# Redesigning a minibinder for a blue copper protein

The target is a blue (type 1) copper domain-containing protein from Endozoicomonadaceae.

Target sequence: MRSNCLKWMTVLVGTVAFTVSSALYAAGSQGHHNHDLKDHPMPHHSRASAGTPGKAEHVDRTLSITMHDNMRYNLEELHVTSGETIRFIIINQGKIPHEFTIGNHQSLLAHRDMMRQIPDMHHEEENAITLNAGESGELIWTFGSSTNMQAACLLPGHYEAGMKMEIRLH

Starting binder: MTREDLGRRIGEQAERLREEGRQKPSDEILGAFFRYMYENPDADPEEILNARRPEDLPPELRERMSEEDLELFARFLEGVRRQ

The predicted pose of the binder on its target:
């Protein structure tokens, strides 16, 4: 992972070289994916670490996730790469509601604690989907650089009973 | 105690026992409990938590488990009460 990231960054620096702002007139502007890192809109650490909602035209792969009343997803561990966009097709095959929420461990615990204080709260958030029995839905996510990522059901008691999937960044 | 608090405590105790390598209700039994609570919104969480023997559990929950599983669940609830 790190050697690939370092190799990728080295190639980007060599091709985009922010030090070449004085040489941009020599390189021409075509294929000008000039990534001046200083032009990033007020970068937020949560966005760089956990990721952001993905766009359908940028999906790298599609996965099916089933949710079950034994407090399990059909997959316990998922391997991703930084920047990868995944379309999750989510199917609740149980008879009670379940949730699929993507985040790092700390953010998921914070969200769970909030839901315990407002148990009837159902929020449509860009990183989460809650499905009633038999329903299907989709969530598209572009992963960032954060480790300790999970997908989990944060309905009271479900996370503690094991309703989570570890997400390994490579 | 709320229904959500009972659910959380049951989930936490089950995870604790798994981490310690101790006997716990199976995932199917835990699933039966969560389905029962969802299907029975008027169920009293204190009545369930204070069940000390299988016969103290609600009939609808007892119908979903074998007698062996009910005995295990009743003993498991003692650990939940000690939290």
């Amino acid at each position: 992972m790190r050697s690939n990231c370092l190799k990728w960054m080295t190639v980007l620096v060599g091709t985009v070289a922010f030090t070449v702002s004085s040489a941009l007139y020599a390189a021409g502007s075509q294929g000008h994916h000039n990534h001046d890192l200083k032009d990033h809109p007020m970068p937020h650490h949560s966005r760089a670490s956990a990721g952001t909602p993905g766009k359908a035209e940028h999906v790298d792969r599609t996965l099916s996730i089933t949710m079950h009343d034994n407090m399990r997803y059909n997959l316990e561990e998922l391997h991703v790469t930084s920047g990868e966009t995944i379309r999750f097709i989510i199917i609740n095959q149980g008879k009670i509601p379940h949730e699929f929420t993507i985040g790092n461990h700390q953010s998921l615990l914070a969200h769970r604690d909030m839901m315990r204080q407002i148990p009837d709260m159902h929020h449509e958030e860009e990183n989460a989907i809650t499905l009633n029995a038999g329903e299907s839905g989709e969530l598209i996510w572009t992963f960032g650089s954060s480790t300790n990522m999970q997908a989990a059901c944060l309905l009271p008691g479900h996370y503690e009973a094991g309703m989570k999937m570890e997400i390994r960044l490579h | 105690m709320t229904r959500e608090d009972l659910g959380r405590r049951i989930g936490e105790q089950a995870e604790r026992l798994r981490e310690e390598g101790r006997q716990k209700p199976s995932d199917e039994i835990l699933g039966a409990f969560f389905r029962y609570m969802y299907e029975n919104p008027d169920a009293d969480p204190e009545e369930i938590l204070n069940a000390r023997r299988p016969e103290d559990l609600p009939p609808e929950l007892r119908e979903r488990m074998s007698e062996e599983d009910l005995e295990l669940f009743a003993r498991f609830l003692e650990g939940v009460r000690r939290q």

Every structure and outcome here is a computed prediction, not an experimental measurement.

## Trial 1: K24Q

Swap in K24Q and the design ends up a stronger predicted binder. Neither lysine nor glutamine at this loop position keeps contact with the target. Elsewhere, binder E15 gains a salt bridge to target K164, and binder R18 gains a hydrogen bond to the backbone of target E160. The benefit of dropping the positive charge therefore seems indirect. This design becomes the running best.

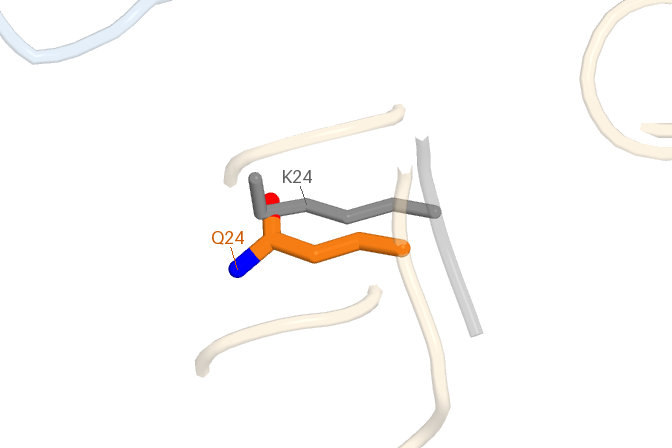
K24Q has no target residue near enough to draw; close-ups show old side chains in gray, new ones in orange and target residues in blue. Here and below, any dashes link polar atoms that lie close in one sampled model; the text counts only contacts that most of the models share.

## Trial 2: R8P + D27S + Y38F

The binder is changed by R8P + D27S + Y38F, and what follows is a steep fall in predicted binding. In the running best, binder D27 forms a salt bridge with target R72, and binder Y38 rests against target I96 and P97. The variant has no reliable placement. Proline may disrupt helix 1, though any of the changes could contribute.

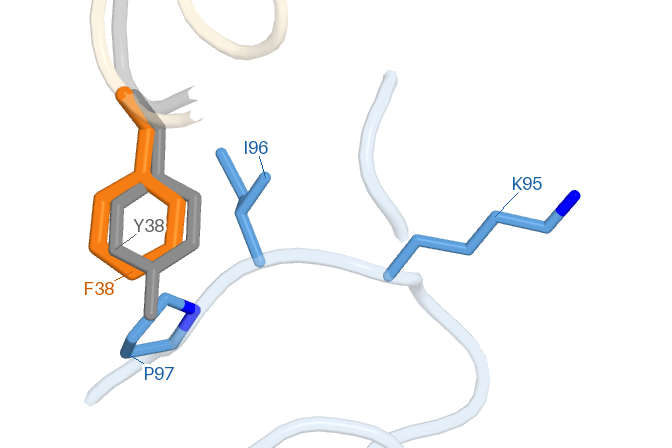
Y38F beside target K95, I96 and P97, with the variant overlaid on the earlier design.

## Trial 3: A14M

With A14M installed, the design is predicted to be a roughly equivalent binder. The alanine in helix 1 makes no lasting contact, while methionine reaches target R72 in a different binding arrangement. The added contact brings no net gain, so A14 stays.

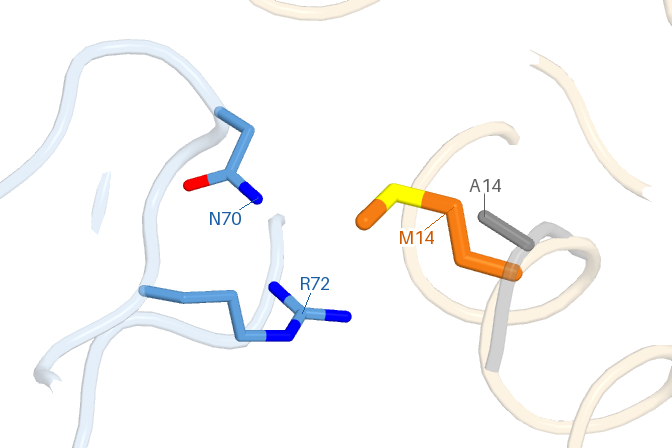
A14M near target N70 and R72, with the old binder overlaid on the new arrangement.

## Trial 4: R18H

Carrying R18H, the binder is expected to engage the target far less readily. Binder R18, in helix 1, donates a hydrogen bond to the backbone of target E160, despite lying near the target's positive R72. With histidine, no dependable complex emerges. Histidine is shorter and mostly neutral, suggesting that arginine's reach or charge matters.

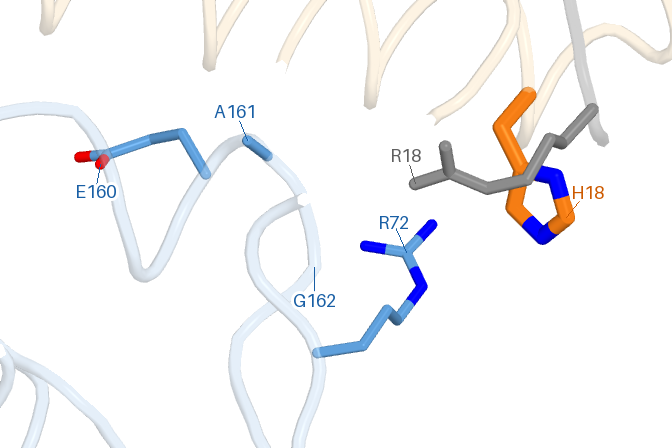
R18H with target R72, E160, A161 and G162.

## Trial 5: D27L + L30N + F34V

Swap in D27L + L30N + F34V and predicted binding ends up much weaker. All sit in helix 2, where F34 lies against target M71, G157, H158 and A161, and binder L30 grazes target A161. The variant cannot be placed with confidence. Valine offers less nonpolar surface, asparagine adds polarity and leucine cannot form a salt bridge with target R72, so several causes are plausible.

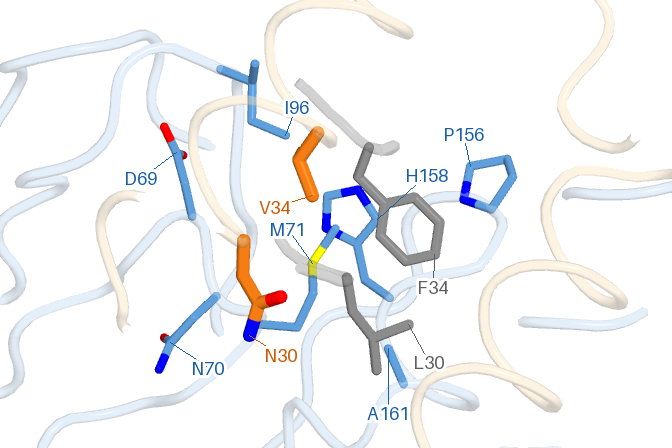
F34V + L30N among target residues including N70, M71, H158 and A161.

## Trial 6: R8N + D27H + F34I

The changes R8N + D27H + F34I severely impair modelled binding. The binder sits differently: its N8 touches target R116 and P156, its H27 meets target A161 and G162 instead of N70 and R72, and its I34 keeps only target M71 and G157. Any relief of repulsion between binder R8 and target R116 is apparently outweighed.

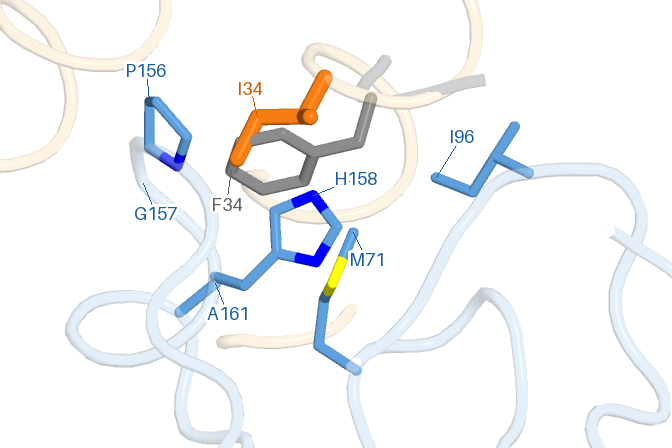
F34I among target residues including M71, G157, H158 and A161.

## Trial 7: R18S

With R18S installed, the design is predicted to be a far inferior binder. Serine loses the hydrogen bond to target E160 and finds no steady partner, and the binder docks differently. Together with R18H, this suggests that polarity alone is not enough here and that a long, positive side chain is preferred.

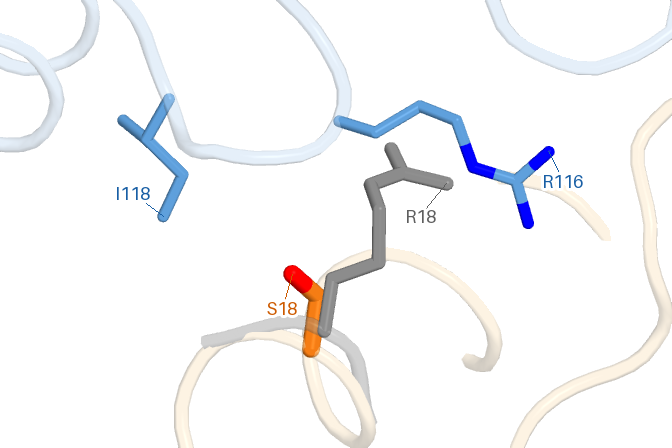
R18S with target R116 and I118, the old binder overlaid on the new arrangement.

## Trial 8: E28S + R35Q + Y38F

Given E28S + R35Q + Y38F, the design binds much less readily in the prediction. Along helix 2, S28 loses a glancing contact with target N70, Q35 keeps target I96 but not K95, and F38 still meets target I96 and P97. The binder shifts, and its R18 loses the backbone hydrogen bond. No single change can be blamed.

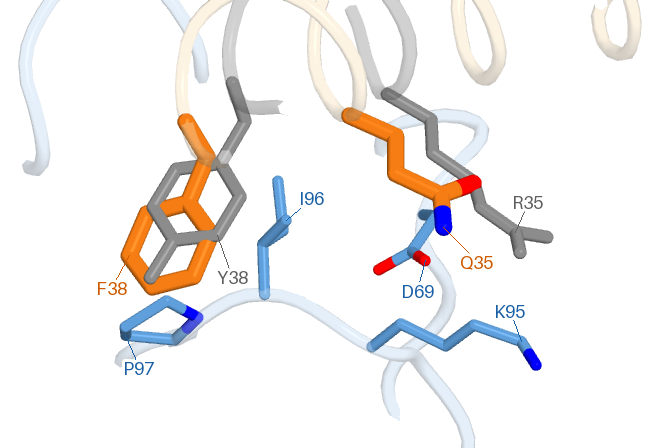
Y38F + R35Q with target D69, K95, I96 and P97.

## Trial 9: E15R + R35Q + Y38R

Swap in E15R + R35Q + Y38R and the result is a far weaker predicted binder, with no trustworthy placement. Reversing the charge of E15 in helix 1 rules out its salt bridge with target K164. Binder position 38 also trades an aromatic ring for a charge, probably a poor match for the target's nonpolar I96 and P97.

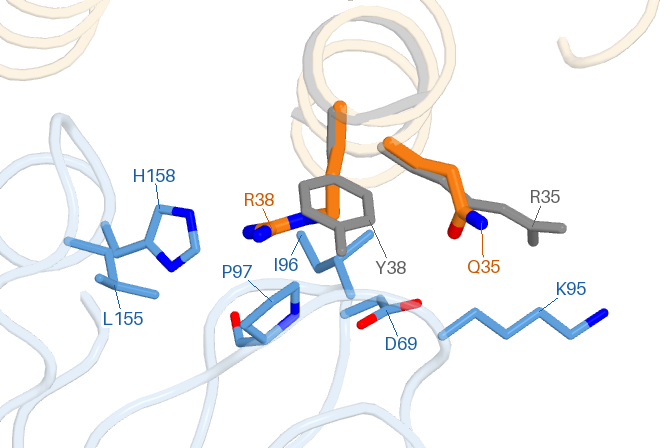
Y38R + R35Q near target D69, K95, I96 and P97, with the variant overlaid on the earlier design.

## Trial 10: G7S + G31L + Y38R

The binder is changed by G7S + G31L + Y38R, and a large loss of computed binding follows. Binder G7, in helix 1, skims target G157, while binder G31, in helix 2, skims target D69 and N70. The variant's position is uncertain. Leucine may crowd a close approach, and the loss of the Y38 ring is again a suspect.

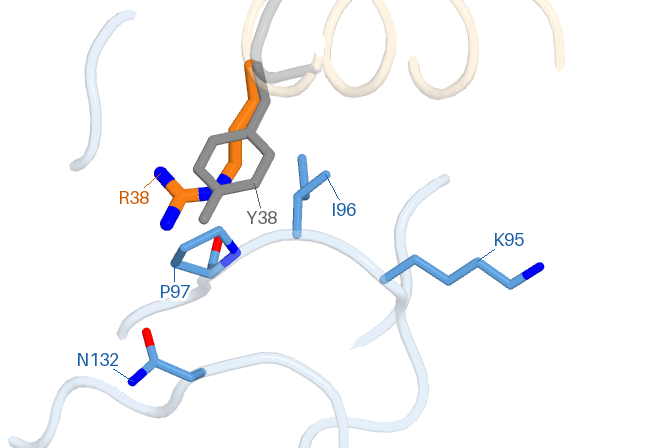
Y38R near target K95, I96, P97 and N132, with the variant overlaid on the earlier design.

## Trial 11: D27W + G31N + R35Y

With D27W + G31N + R35Y in place, predicted binding is far inferior. The interface rearranges: binder W27 lands on target I96 and P97, binder Y35 meets target P156, and binder N31 has no stable contact. Tryptophan cannot replace the salt bridge to target R72, and may draw helix 2 toward a more nonpolar patch.

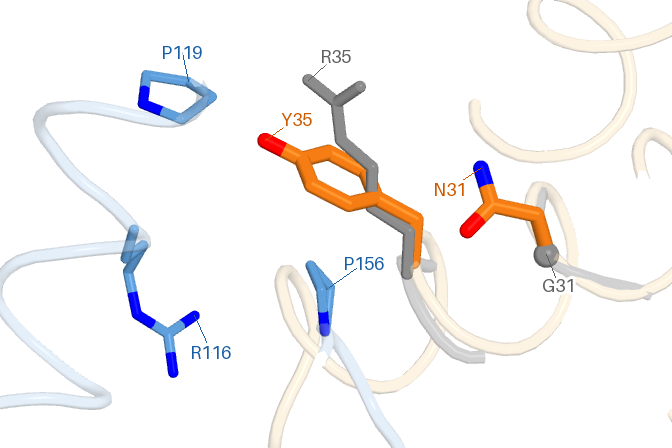
R35Y + G31N with target R116, P119 and P156, the old binder overlaid on the new arrangement.

## Trial 12: R8E + F34V + R35M

Carrying R8E + F34V + R35M, the design is expected to bind far less readily. Binder R8 and R35 lie near the target's positive R116 and K95, respectively, so replacing them should ease repulsion. Yet no convincing complex emerges. Losing the binder's F34 ring from the surface around target M71 may cost more than the charge changes return.

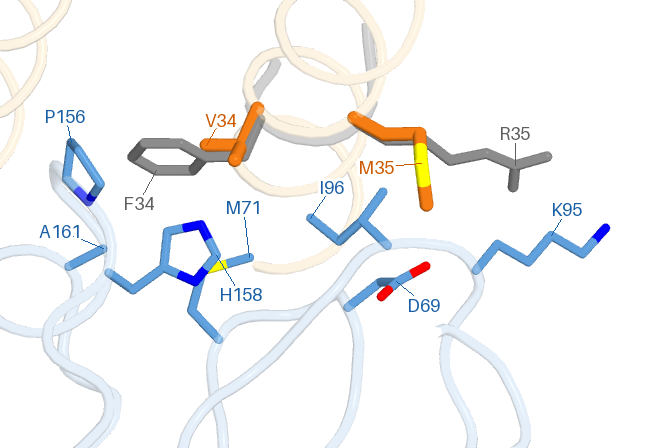
F34V + R35M near target M71, K95, I96 and H158, with the variant overlaid on the earlier design.

## Trial 13: D27E + G31P + F34Y

Swap in D27E + G31P + F34Y and modelled binding ends up much weaker. Binder position 27 stays acidic, but helix 2 acquires a proline, and the ring that faced target M71 gains a hydroxyl. Burying that polar group could be costly, though without a reliable placement the contacts cannot settle the cause.

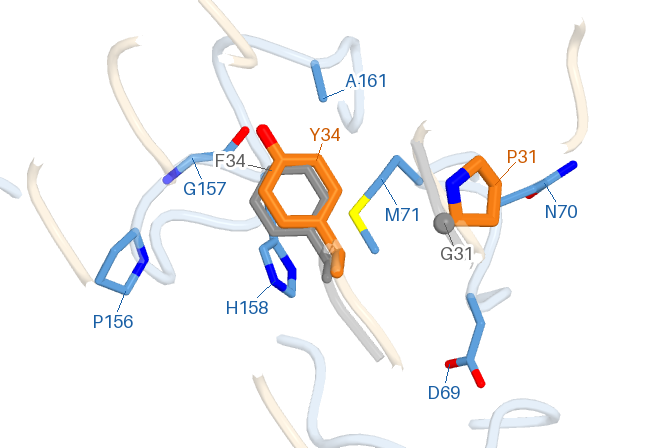
F34Y + G31P near target D69, N70, M71 and H158, with the variant overlaid on the earlier design.

## Trial 14: G31P + R35Y + A74L

The changes G31P + R35Y + A74L have essentially no net effect on predicted binding. Binder P31 rests on target D69, binder Y35 retains target K95 and I96, and L74 in helix 5 stays off the interface. Binder E15 switches its salt bridge from target K164 to R72 and touches A161 and G162, perhaps offsetting the loss of the binder's D27 salt bridge and R18 hydrogen bond.

Proline is thus tolerable at 31, at least in this company, which adds to the suspicion on F34Y in trial 13. The running best still carries only K24Q.

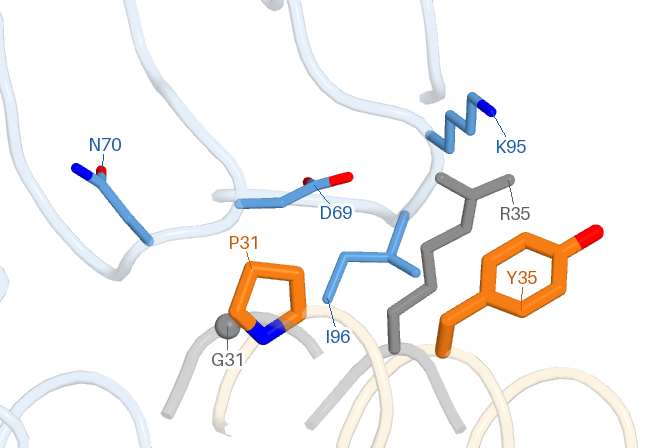
R35Y + G31P with target D69, N70, K95 and I96.

## Trial 15: G7F + D27E + R35Q

With G7F + D27E + R35Q installed, the design is predicted to be a superior binder. Its F7 lies against target G157, where the lack of a side chain can leave room for a ring. Its E27 keeps target N70 and trades the R72 salt bridge for a hydrogen bond to target H68. Its Q35 hydrogen-bonds to target D69 and touches K95 and I96 without arginine's repulsion.

The binder also shifts. Its R18 gains a salt bridge with target E76, and its L30 and F34 meet target N70. Binder E4 leaves target P156, while like-charge pairings of binder R8 with target R116 and binder E12 with target E160 disappear. D27E and R35Q both appeared in losing combinations, and G7F is untested alone, so credit belongs to the set. All three join the running best.

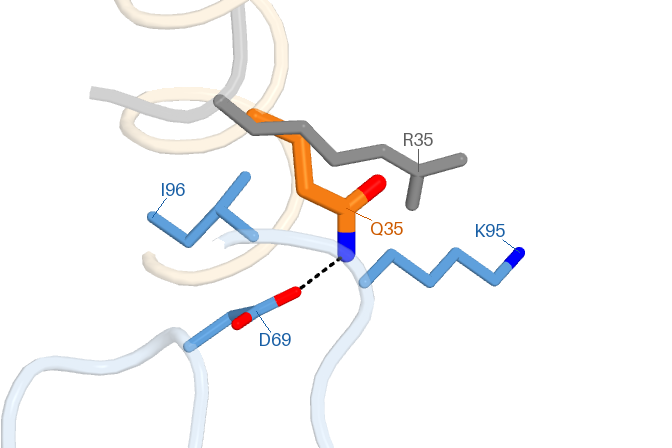
R35Q with target D69, K95 and I96.

## Trial 16: Q35S

Given Q35S, the design binds far less readily in the prediction. Glutamine spans target D69, K95 and I96, whereas serine only brushes D69 and I96, loses the hydrogen bond and leaves the binder differently seated. Both are polar, so glutamine's advantage is probably its length.

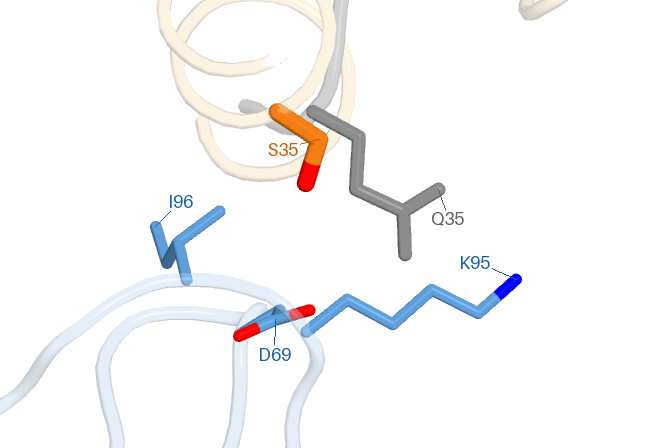
Q35S with target D69, K95 and I96.

## Trial 17: F34V

Swap in F34V and the design ends up a weaker predicted binder. Phenylalanine covers target N70, M71 and A161, while valine meets M71 and G157 in a different arrangement. Tested alone at last, this change suggests that a small, branched side chain cannot fill the ring's place. F34 stays.

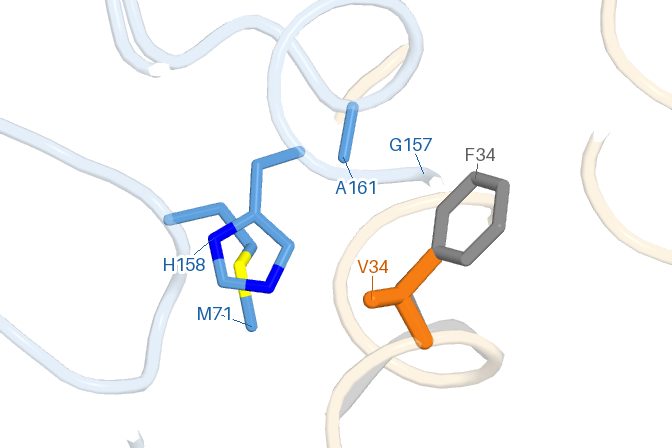
F34V with target M71, G157, H158 and A161, the old binder overlaid on the new arrangement.

## Trial 18: E27N

The binder is changed by E27N, and predicted binding suffers. Asparagine keeps target N70 but hydrogen-bonds to R72 instead of H68. As the binder shifts, its F7 slides from target G157 to P156, its R18 loses target E76, and its R8 leaves target E160 for the vicinity of positive R116. Glutamate's length or charge may help align the wider interface, and E27 stays.

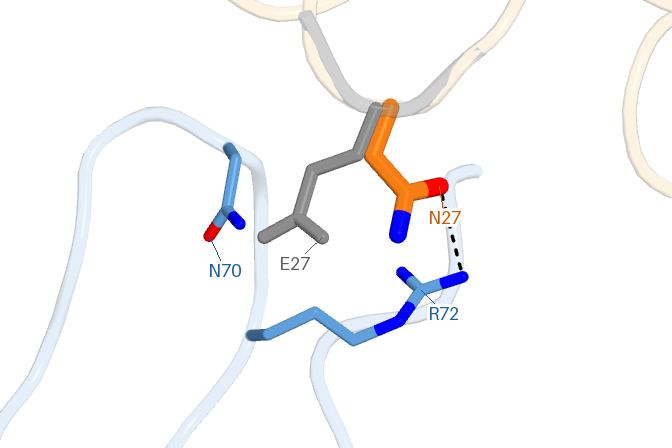
E27N with target N70 and R72, the old binder overlaid on the new arrangement.

## What this target wants

The best design overall comes from trial 15 and carries G7F + K24Q + D27E + R35Q. It is predicted to bind far better than the starting binder, with a confidently modelled interface.

Final binder: MTREDLFRRIGEQAERLREEGRQQPSEEILGAFFQYMYENPDADPEEILNARRPEDLPPELRERMSEEDLELFARFLEGVRRQ

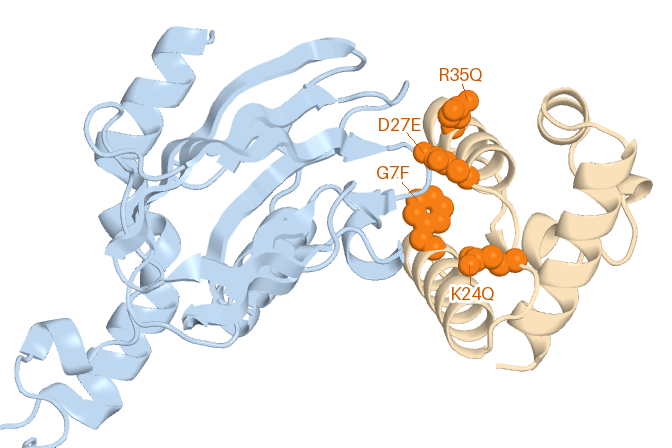
The final complex, with the target pale blue, the binder pale orange and side chains that differ from the start as orange spheres.

On helix 2, the predictions favor aromatic packing supported by polar side chains with reach. The clearest preferences are phenylalanine at binder position 34 over target M71, glutamine at 35 reaching target D69, and glutamate at 27 reaching target H68. Binder L30 against target N70 and binder Y38 against target I96 and P97 complete this face, though neither was changed alone.

On helix 1, they favor arginine at 18, which ends up paired with target E76. Binder F7 covers target G157 as part of the winning combination, and binder E4 and R8 rest against target E160. Away from the interface, glutamine is preferred to lysine at loop position 24.

The predictions argue against shortening binder residues 18, 27 or 35, or shrinking the ring at 34. Less directly, they discourage arginine at 38 and tyrosine at 34. A single change can reseat the whole binder, so weigh each new contact against what is lost elsewhere.